# Fitting an antibody to a charged, partly oily surface

How does an antibody grip a surface where acids, bases and oily side chains lie close together? A charge that attracts one neighbor may repel the next, and covering a hydrophobic patch can strip water from polar groups nearby. This site on DNA polymerase subunit beta from Alphaproteobacteria poses that problem.

Target sequence: MALRDDLHSRREQLIAIAARHGATNLRLFGSVLRHEERPDSDVDLLIDMAEDRGFGDYLALVEELEDALSRRVDVVIERSLSPHFRPYIEAEAQPL

Starting antibody Fv: VH: QVQLVQSGAEVKKPGASVKVSCKASGYIFAYDFIHWVRQAPGQGLEWMGRIRLGSDYIKYAPRLQDRVTMTRDTSTSTVYMELSSLRSEDTAVYYCARDDGDPAYGLAYWGQGTTVTVSS VL: DVVMTQSPLSLPVTLGQPASISCKSSQSLQRKYVPTLLNWFQQRPGQSPRRLIYEASKRASGVPDRFSGSGSGTDFTLKISRVEAEDVGVYYCMQILQYPLTFGQGTRLEIK

Predicted structure:
Amino acid sequence: MALRDDLHSRREQLIAIAARHGATNLRLFGSVLRHEERPDSDVDLLIDMAEDRGFGDYLALVEELEDALSRRVDVVIERSLSPHFRPYIEAEAQPL
Amino acid sequence: QVQLVQSGAEVKKPGASVKVSCKASGYIFAYDFIHWVRQAPGQGLEWMGRIRLGSDYIKYAPRLQDRVTMTRDTSTSTVYMELSSLRSEDTAVYYCARDDGDPAYGLAYWGQGTTVTVSS
Amino acid sequence: DVVMTQSPLSLPVTLGQPASISCKSSQSLQRKYVPTLLNWFQQRPGQSPRRLIYEASKRASGVPDRFSGSGSGTDFTLKISRVEAEDVGVYYCMQILQYPLTFGQGTRLEIK
Repeated sequence: MALRDDLHSRREQLIAIAARHGATNLRLFGSVLRHEERPDSDVDLLIDMAEDRGFGDYLALVEELEDALSRRVDVVIERSLSPHFRPYIEAEAQPL
Repeated sequence: QVQLVQSGAEVKKPGASVKVSCKASGYIFAYDFIHWVRQAPGQGLEWMGRIRLGSDYIKYAPRLQDRVTMTRDTSTSTVYMELSSLRSEDTAVYYCARDDGDPAYGLAYWGQGTTVTVSS
Repeated sequence: DVVMTQSPLSLPVTLGQPASISCKSSQSLQRKYVPTLLNWFQQRPGQSPRRLIYEASKRASGVPDRFSGSGSGTDFTLKISRVEAEDVGVYYCMQILQYPLTFGQGTRLEIK
């Protein structure tokens, strides 16, 4: 099963993890979205984070997603995305 | 303005336990994490763990997980760190610290510290 | 655990001269599309630590512009362009990539 398809099958679990930390609108991007991942590729996720949540929730979210998926997860908060990357990532990213 | 006020200094015997409090005031939300960091005399900083103020969402440093317990009282915006089976090596200043509302910041605000002395 | 190694551990500096502190991590603190996950703290004698730098290079509010941070990957530097008497203390780097959060050993800055 492709990693992208595995992520889709688990989307309710991942959404629940995100919700505990004030994260919504989970979107996939990067090599896994494009079916270009290597066995050791990171999963790249774009999210919205509630403004009253801080570093502790971000780091806990990353930890829980990595535990659930047994691989590295790069979590990107959309409002913190640099202007250089924003157009490319937002144009590519798709809901889980 | 955020303030973290800790309980006063403690002197304990080896084998006892100590419970340090950290009261948060000002603009603090129930979702914030409070971290505990200790510093032995003349030594560096050691992260002990963190707890969310509004829930039992806890992570301990692996080196201390068998002896440390963190609890909270959301109604008073207070967290507690209890360290059991005290040894002389546990003599340290114990700090609480919290993140701010920016995910890029870690340990933005620190309490004044609580000196715990384990008499040898 | 991510091991953070600072050098030097003791840094005597002449008043008004620059100072530079190195911090190296046992693994990259860089994730794709995410700011560099390294903070610097200052602890003056008898005081609680104070955050100086976040995201490796950004000054925290109220920190004088003589302090600057740089670096990426595993190698990071804190610089003070002109050391003042109030800069005496111990400086720590801290990684925020993963739990447990870990600090460097500290660099003690003294005026010689």

Antibody residues are marked VH or VL, target residues carry no chain label, and numbering is sequential along each chain. Each step makes replacements in the parent, the best design so far. All structures and binding effects here come from computation, not experiment.

## The heavy-chain loops and CDR-L3

Step 1 is VH Arg52→Glu in CDR-H2. The arginine forms a salt bridge with Asp57 and hydrogen bonds with His21 and the Arg20 backbone, but lies near the positive Arg53. Is the replacement tolerated without loss of affinity?

Prediction: No, affinity is lost. The variant has no reliably modelled binding position. In this parent, giving up those bonds and facing Asp57 with an acid probably costs more than any attraction to Arg53 repays.

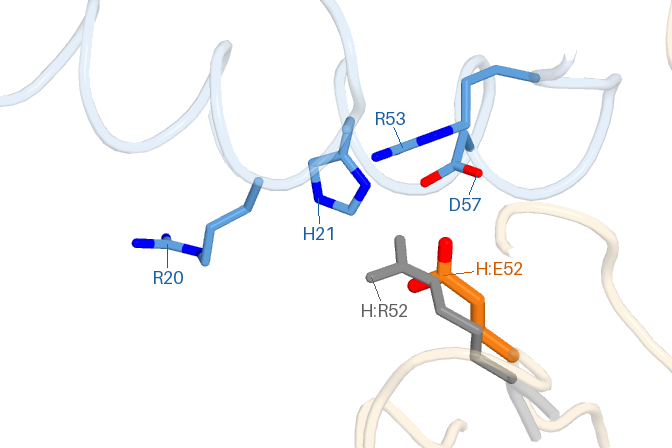
VH Arg52→Glu overlaid on the parent's pose, with the old side chain gray, the new one orange, and target Arg20, His21, Arg53 and Asp57 blue. These views use one predicted model apiece and draw its polar contacts as dashes; the text goes by what most predictions agree on, which may be fewer bonds.

Step 2, VL Leu101→Trp, enlarges a CDR-L3 residue that rests against Phe55. Does the variant retain, exceed or fall short of the parent's binding?

Prediction: It falls short. Its placement on the target is uncertain, and the bulky indole may not fit where leucine meets Phe55 in this arrangement.

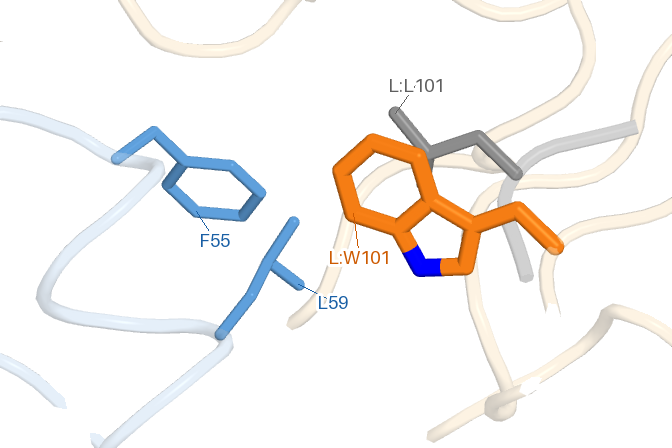
VL Leu101→Trp with target Phe55 and Leu59.

Step 3 combines VH Tyr31→Lys in CDR-H1 with VH Lys59→Arg in CDR-H2. The tyrosine lies against Arg53, while the original lysine touches Glu63 and pairs with its charge. Do these replacements make a weaker binder?

Prediction: Yes, a weaker one, with no dependable contacts to inspect. A new positive charge beside Arg53 could be unfavorable, but either replacement might be responsible.

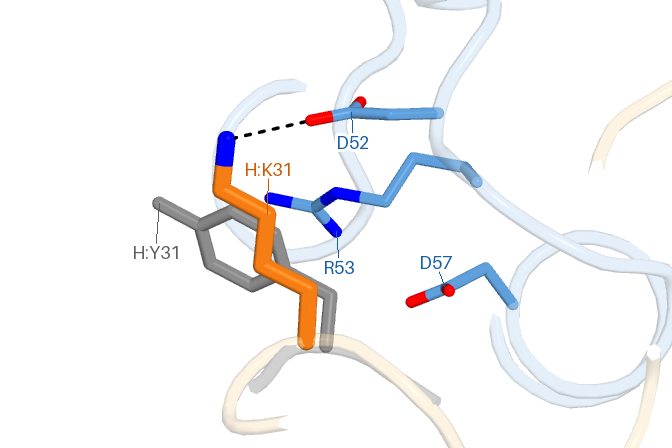
VH Tyr31→Lys with target Asp52, Arg53 and Asp57.

Step 4, VH Tyr31→Phe, takes the hydroxyl off the ring that meets Arg53. Is this an improvement over the parent?

Prediction: No, it is on par, and the parent is kept. Phenylalanine touches both Asp52 and Arg53, suggesting that the ring supplies the contact and the hydroxyl adds little.

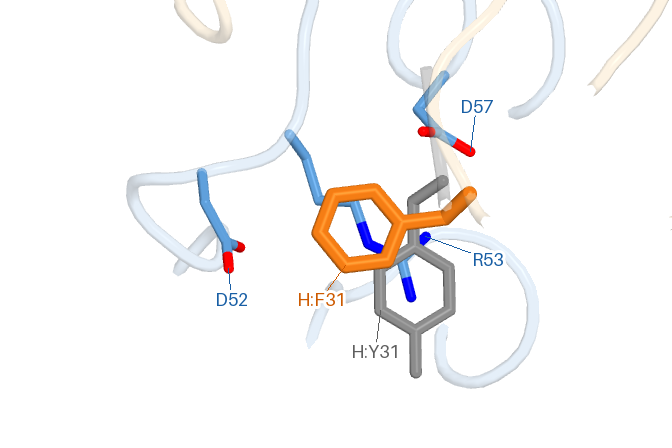
VH Tyr31→Phe with target Asp52, Arg53 and Asp57.

Step 5 is VH Pro103→Phe in CDR-H3, where proline nestles against Gly54 and Ile77. Is the variant worse at binding than the parent?

Prediction: Yes, it is worse. No convincing bound arrangement emerges. A large ring may crowd this spot, or losing proline may alter the loop's shape.

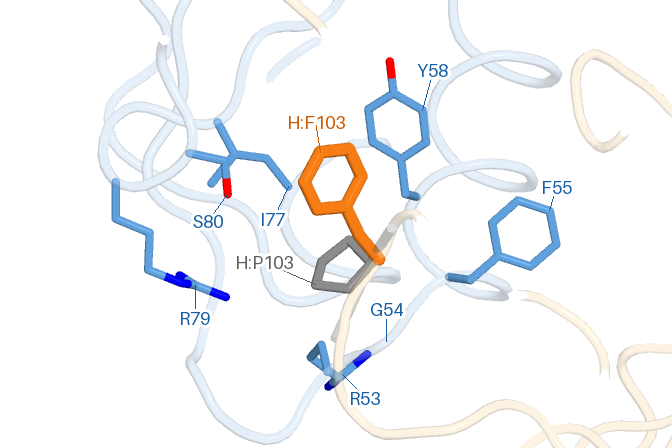
VH Pro103→Phe amid target residues including Gly54, Phe55, Tyr58 and Ile77.

Step 6, VH Lys59→Asn, changes the residue that forms a salt bridge with Glu63. Is it tolerated without loss of affinity?

Prediction: No, affinity drops. The modelled complex is uncertain, but a short, neutral amide cannot supply a salt bridge, which plausibly accounts for the loss.

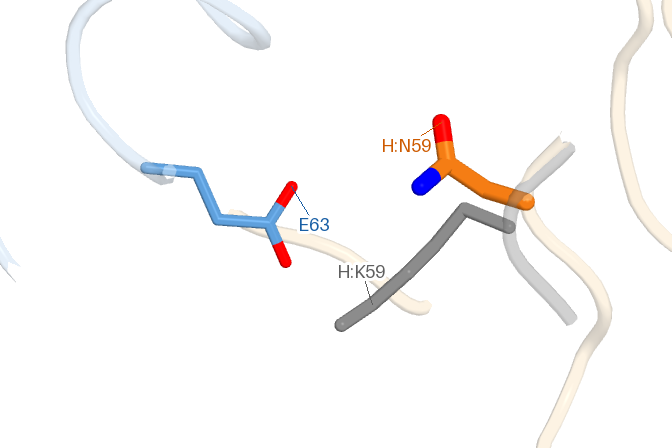
VH Lys59→Asn with target Glu63.

Step 7 is VL Tyr99→Phe in CDR-L3, where tyrosine leans on Leu59. Does binding match, exceed or fall short of the parent's?

Prediction: It falls short, and the antibody cannot be placed with confidence. Only a hydroxyl is removed, so a polar group may matter here, though the Leu59 contact does not explain why.

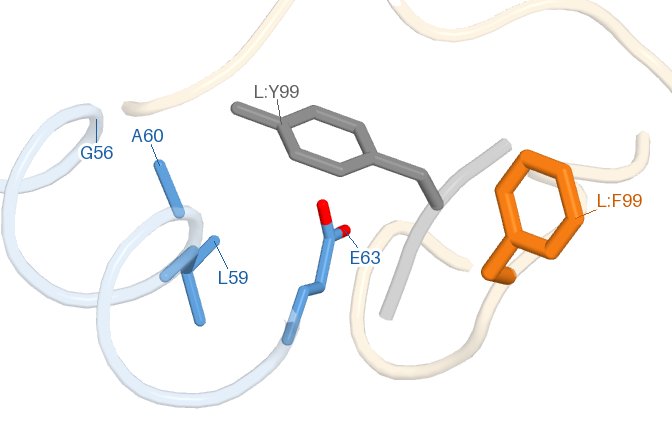
VL Tyr99→Phe with target Gly56, Leu59, Ala60 and Glu63.

Step 8, VH Pro103→Asn, puts a small polar residue in place of the proline touching Gly54 and Ile77. Does it weaken binding?

Prediction: Yes, binding weakens, again without a trustworthy pose. Since both asparagine and phenylalanine lose ground, bulk alone is an unlikely explanation. Proline's shape may help this parent sit on the target.

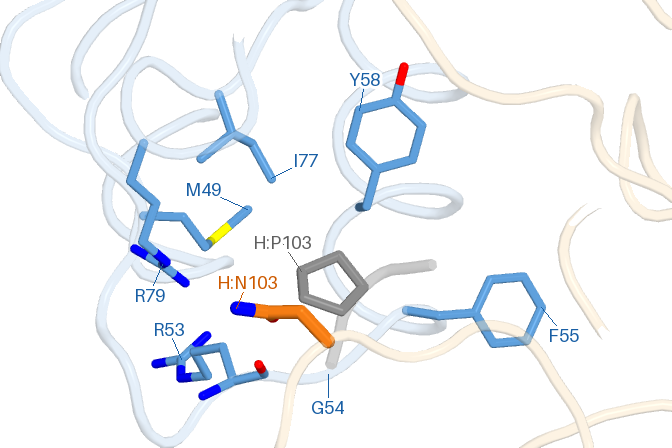
VH Pro103→Asn amid target residues including Arg53, Gly54, Phe55 and Ile77.

Step 9, VH Arg52→Lys, exchanges one base for another at the position bonded to Arg20, His21 and Asp57. Is the variant an improvement?

Prediction: No, it is about level, so the parent stays. Lysine keeps the Asp57 salt bridge and remains near Arg53. The hydrogen bonds to Arg20 and His21 disappear, as does one from VH Tyr57 to His21, which suggests that charge matters more than those bonds in this parent.

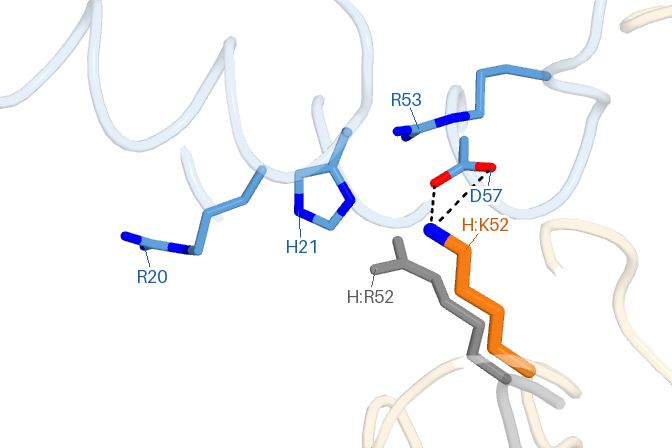
VH Arg52→Lys with target Arg20, His21, Arg53 and Asp57.

Step 10 pairs VH Pro103→Thr with VL Tyr99→Thr. The proline contacts Gly54 and Ile77, and the tyrosine contacts Leu59. Is this variant worse than the parent?

Prediction: No, it is better, and it becomes the parent. VH Thr103 makes no lasting target contact, while VL Thr99 touches Glu63 and hydrogen-bonds to it. The antibody shifts, bringing VH Tyr105 against Phe55 and forming salt bridges from VH Arg50 to Glu63 and from VH Lys59 to Asp67. VH Tyr57 loses its hydrogen bonds to His21 and Glu64, and VH Asp99 no longer rests on Phe55.

The gain may come from this new seating as a whole, and neither threonine can be credited alone.

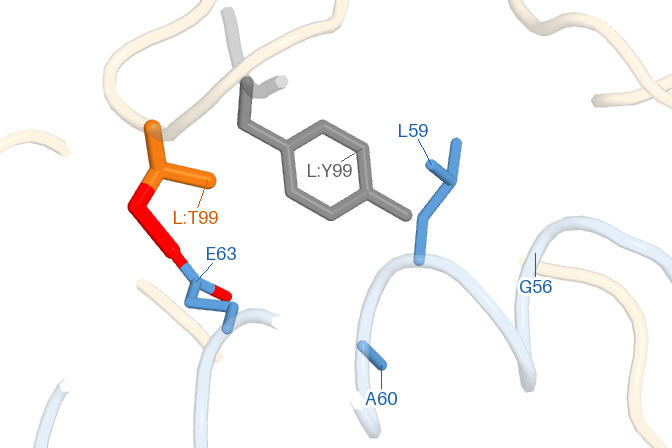
VL Tyr99→Thr with target Gly56, Leu59, Ala60 and Glu63.

## The light-chain loops

Step 11 makes VL Leu101→Trp in the new parent, where the leucine has no persistent contact with the target. Is it tolerated without loss of affinity?

Prediction: Yes, and affinity even improves, so tryptophan is carried forward. It has no steady target contact either. Elsewhere, VL Thr99 gains a backbone hydrogen bond to Glu63, and VH Tyr57 leaves Glu64. The benefit seems indirect: the shifted pose may leave room, unavailable in step 2, for the indole to support neighboring loops.

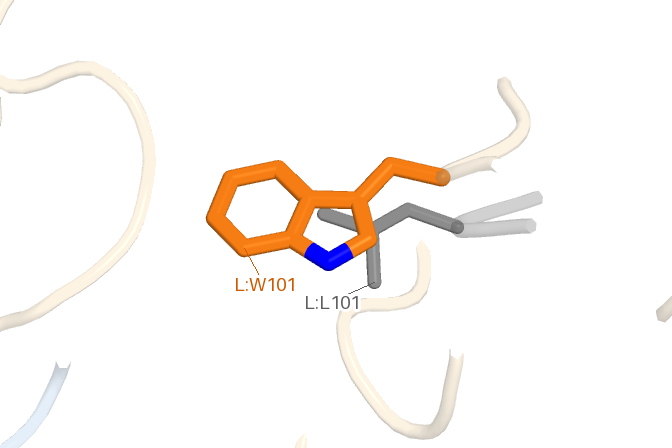
VL Leu101→Trp, with no target residue near enough to show.

Step 12 is VL Arg31→Gln in CDR-L1. The arginine forms a salt bridge with Glu66 and a hydrogen bond to the Val73 backbone, while sitting near the like-charged Arg72. Does the variant retain, exceed or fall short of the parent's binding?

Prediction: It falls far short, and no reliable complex is obtained. Pairing with Glu66 probably anchors this loop, and seems to be worth much more than relief from Arg72.

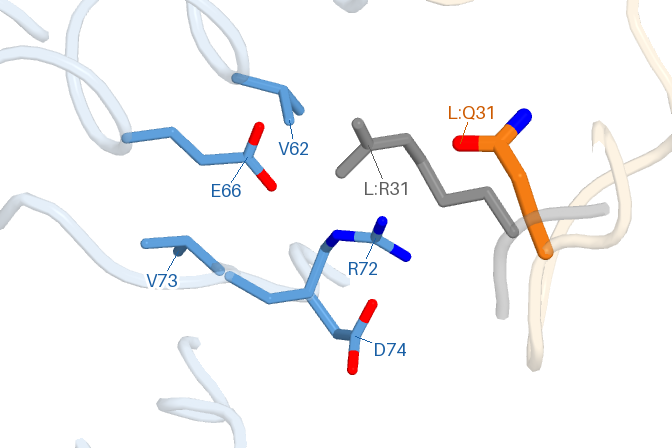
VL Arg31→Gln overlaid on the parent's pose, with target Val62, Glu66, Arg72, Val73 and Asp74.

Step 13, VL Gln30→Tyr, alters the neighboring residue, which only grazes Arg72. Does it make the antibody a weaker binder?

Prediction: Yes, weaker, so glutamine stays. Tyrosine also just brushes Arg72, but other contacts move. VH Tyr57 and VH Lys59 gain contacts with Glu63, and VL Arg31 settles against Arg72. Meanwhile VL Val34 leaves Phe55, VL Ile96 leaves Leu59, and VL Thr99 loses its backbone bond to Glu63. These light-chain losses may outweigh the gains.

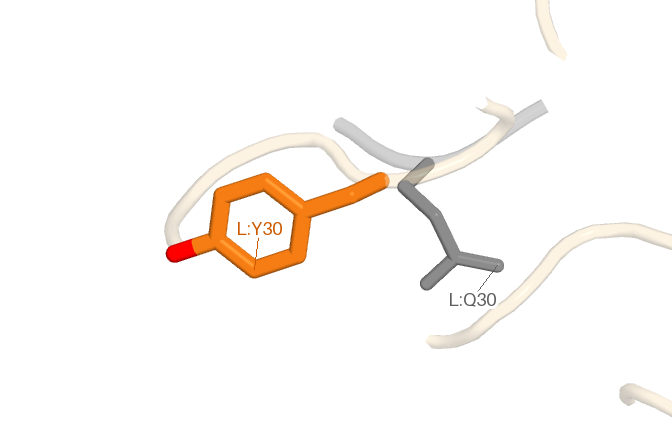
VL Gln30→Tyr, with no target residue near enough to show.

## CDR-H2 and the helix it faces

Step 14 makes VH Arg52→Glu in the current parent. Here the arginine bonds to His21 and pairs with Asp57, still close to Arg53. Is the variant an improvement?

Prediction: Yes, an improvement, and it becomes the parent. Glutamate forms a salt bridge with Arg53, although it now lies near the like-charged Asp57 and VL Ile96 loses touch with Leu59.

Either charge at this position meets both an attraction and a repulsion. The contrast with step 1 suggests that the intervening replacements and shifted pose tip the balance toward pairing with Arg53.

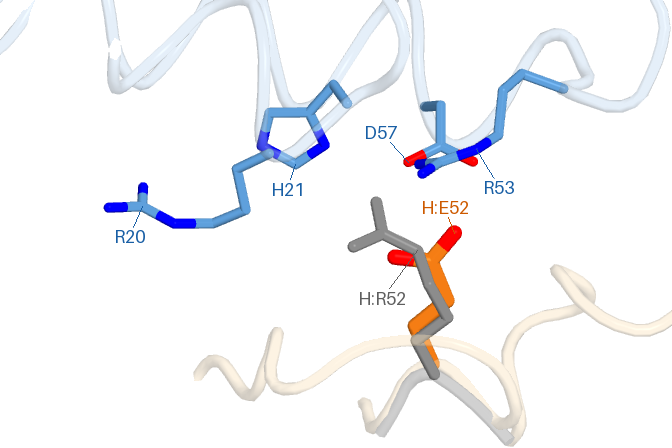
VH Arg52→Glu with target Arg20, His21, Arg53 and Asp57.

Step 15, VH Arg50→Trp, puts an aromatic side chain in place of one that forms a salt bridge with Glu63. Is the variant worse at binding?

Prediction: No, it is better, and the replacement is kept. Tryptophan lies against Gly56 and Ala60, whose small size probably leaves room for a broad ring on the helix. VH Lys59 takes up a salt bridge with Glu63, which may offset the arginine's departure. VL Arg31 loses its hydrogen bond to the Val73 backbone.

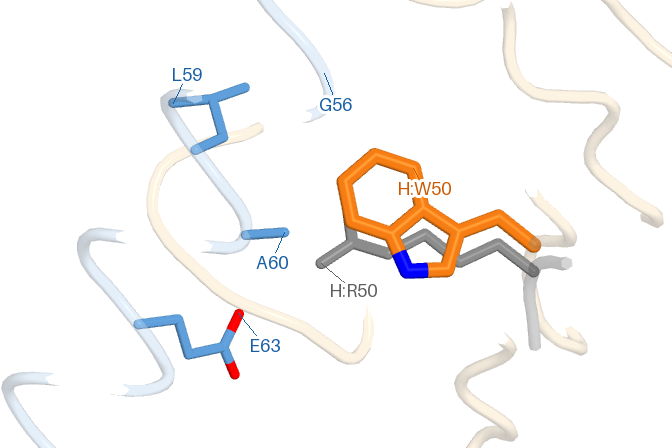
VH Arg50→Trp with target Gly56, Leu59, Ala60 and Glu63.

## The whole interface

The best design is the step 15 variant, carrying VH Trp50, VH Glu52, VH Thr103, VL Thr99 and VL Trp101. It is predicted to bind far better than the start, with a confidently modelled interface.

Final sequence: VH: QVQLVQSGAEVKKPGASVKVSCKASGYIFAYDFIHWVRQAPGQGLEWMGWIELGSDYIKYAPRLQDRVTMTRDTSTSTVYMELSSLRSEDTAVYYCARDDGDTAYGLAYWGQGTTVTVSS VL: DVVMTQSPLSLPVTLGQPASISCKSSQSLQRKYVPTLLNWFQQRPGQSPRRLIYEASKRASGVPDRFSGSGSGTDFTLKISRVEAEDVGVYYCMQILQTPWTFGQGTRLEIK

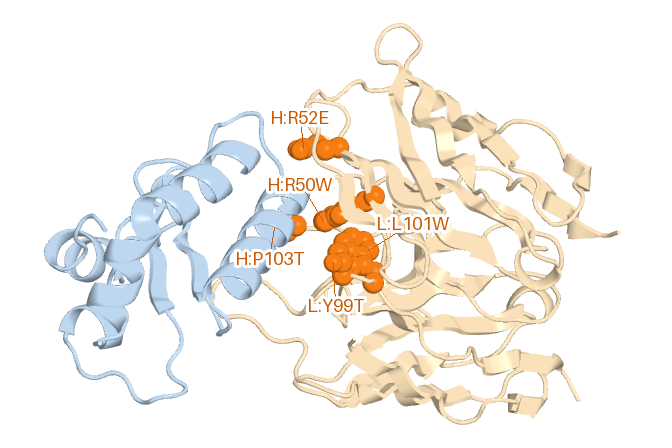
The final complex, with the target pale blue, the antibody pale orange, and side chains that differ from the start as orange spheres.

What does this target want? The predictions favor aromatic and hydrophobic cover from Phe55 to Ala60, supplied by VH Phe33, VH Trp50, VH Tyr105, VL Val34 and VL Leu37. Around that patch they favor positive partners for the acids: VL Arg31 for Glu66 above all, VH Lys59 for Glu63, and the untested VL Lys32 for Asp44.

They also favor an aromatic ring at VH 31 against Arg53, and threonines together at VH 103 and VL 99, the latter bonding to Glu63. With that pair present, tryptophan suits VL 101, and glutamate at VH 52 then suits Arg53.

The predictions argue against neutral amides at VL 31 or VH 59 and tyrosine at VL 30. In the starting pose they also disfavor phenylalanine or asparagine at VH 103 and phenylalanine at VL 99. Preferences at VH 52 and VL 101 reverse with the parent, so a rejected replacement deserves another look when the antibody sits differently.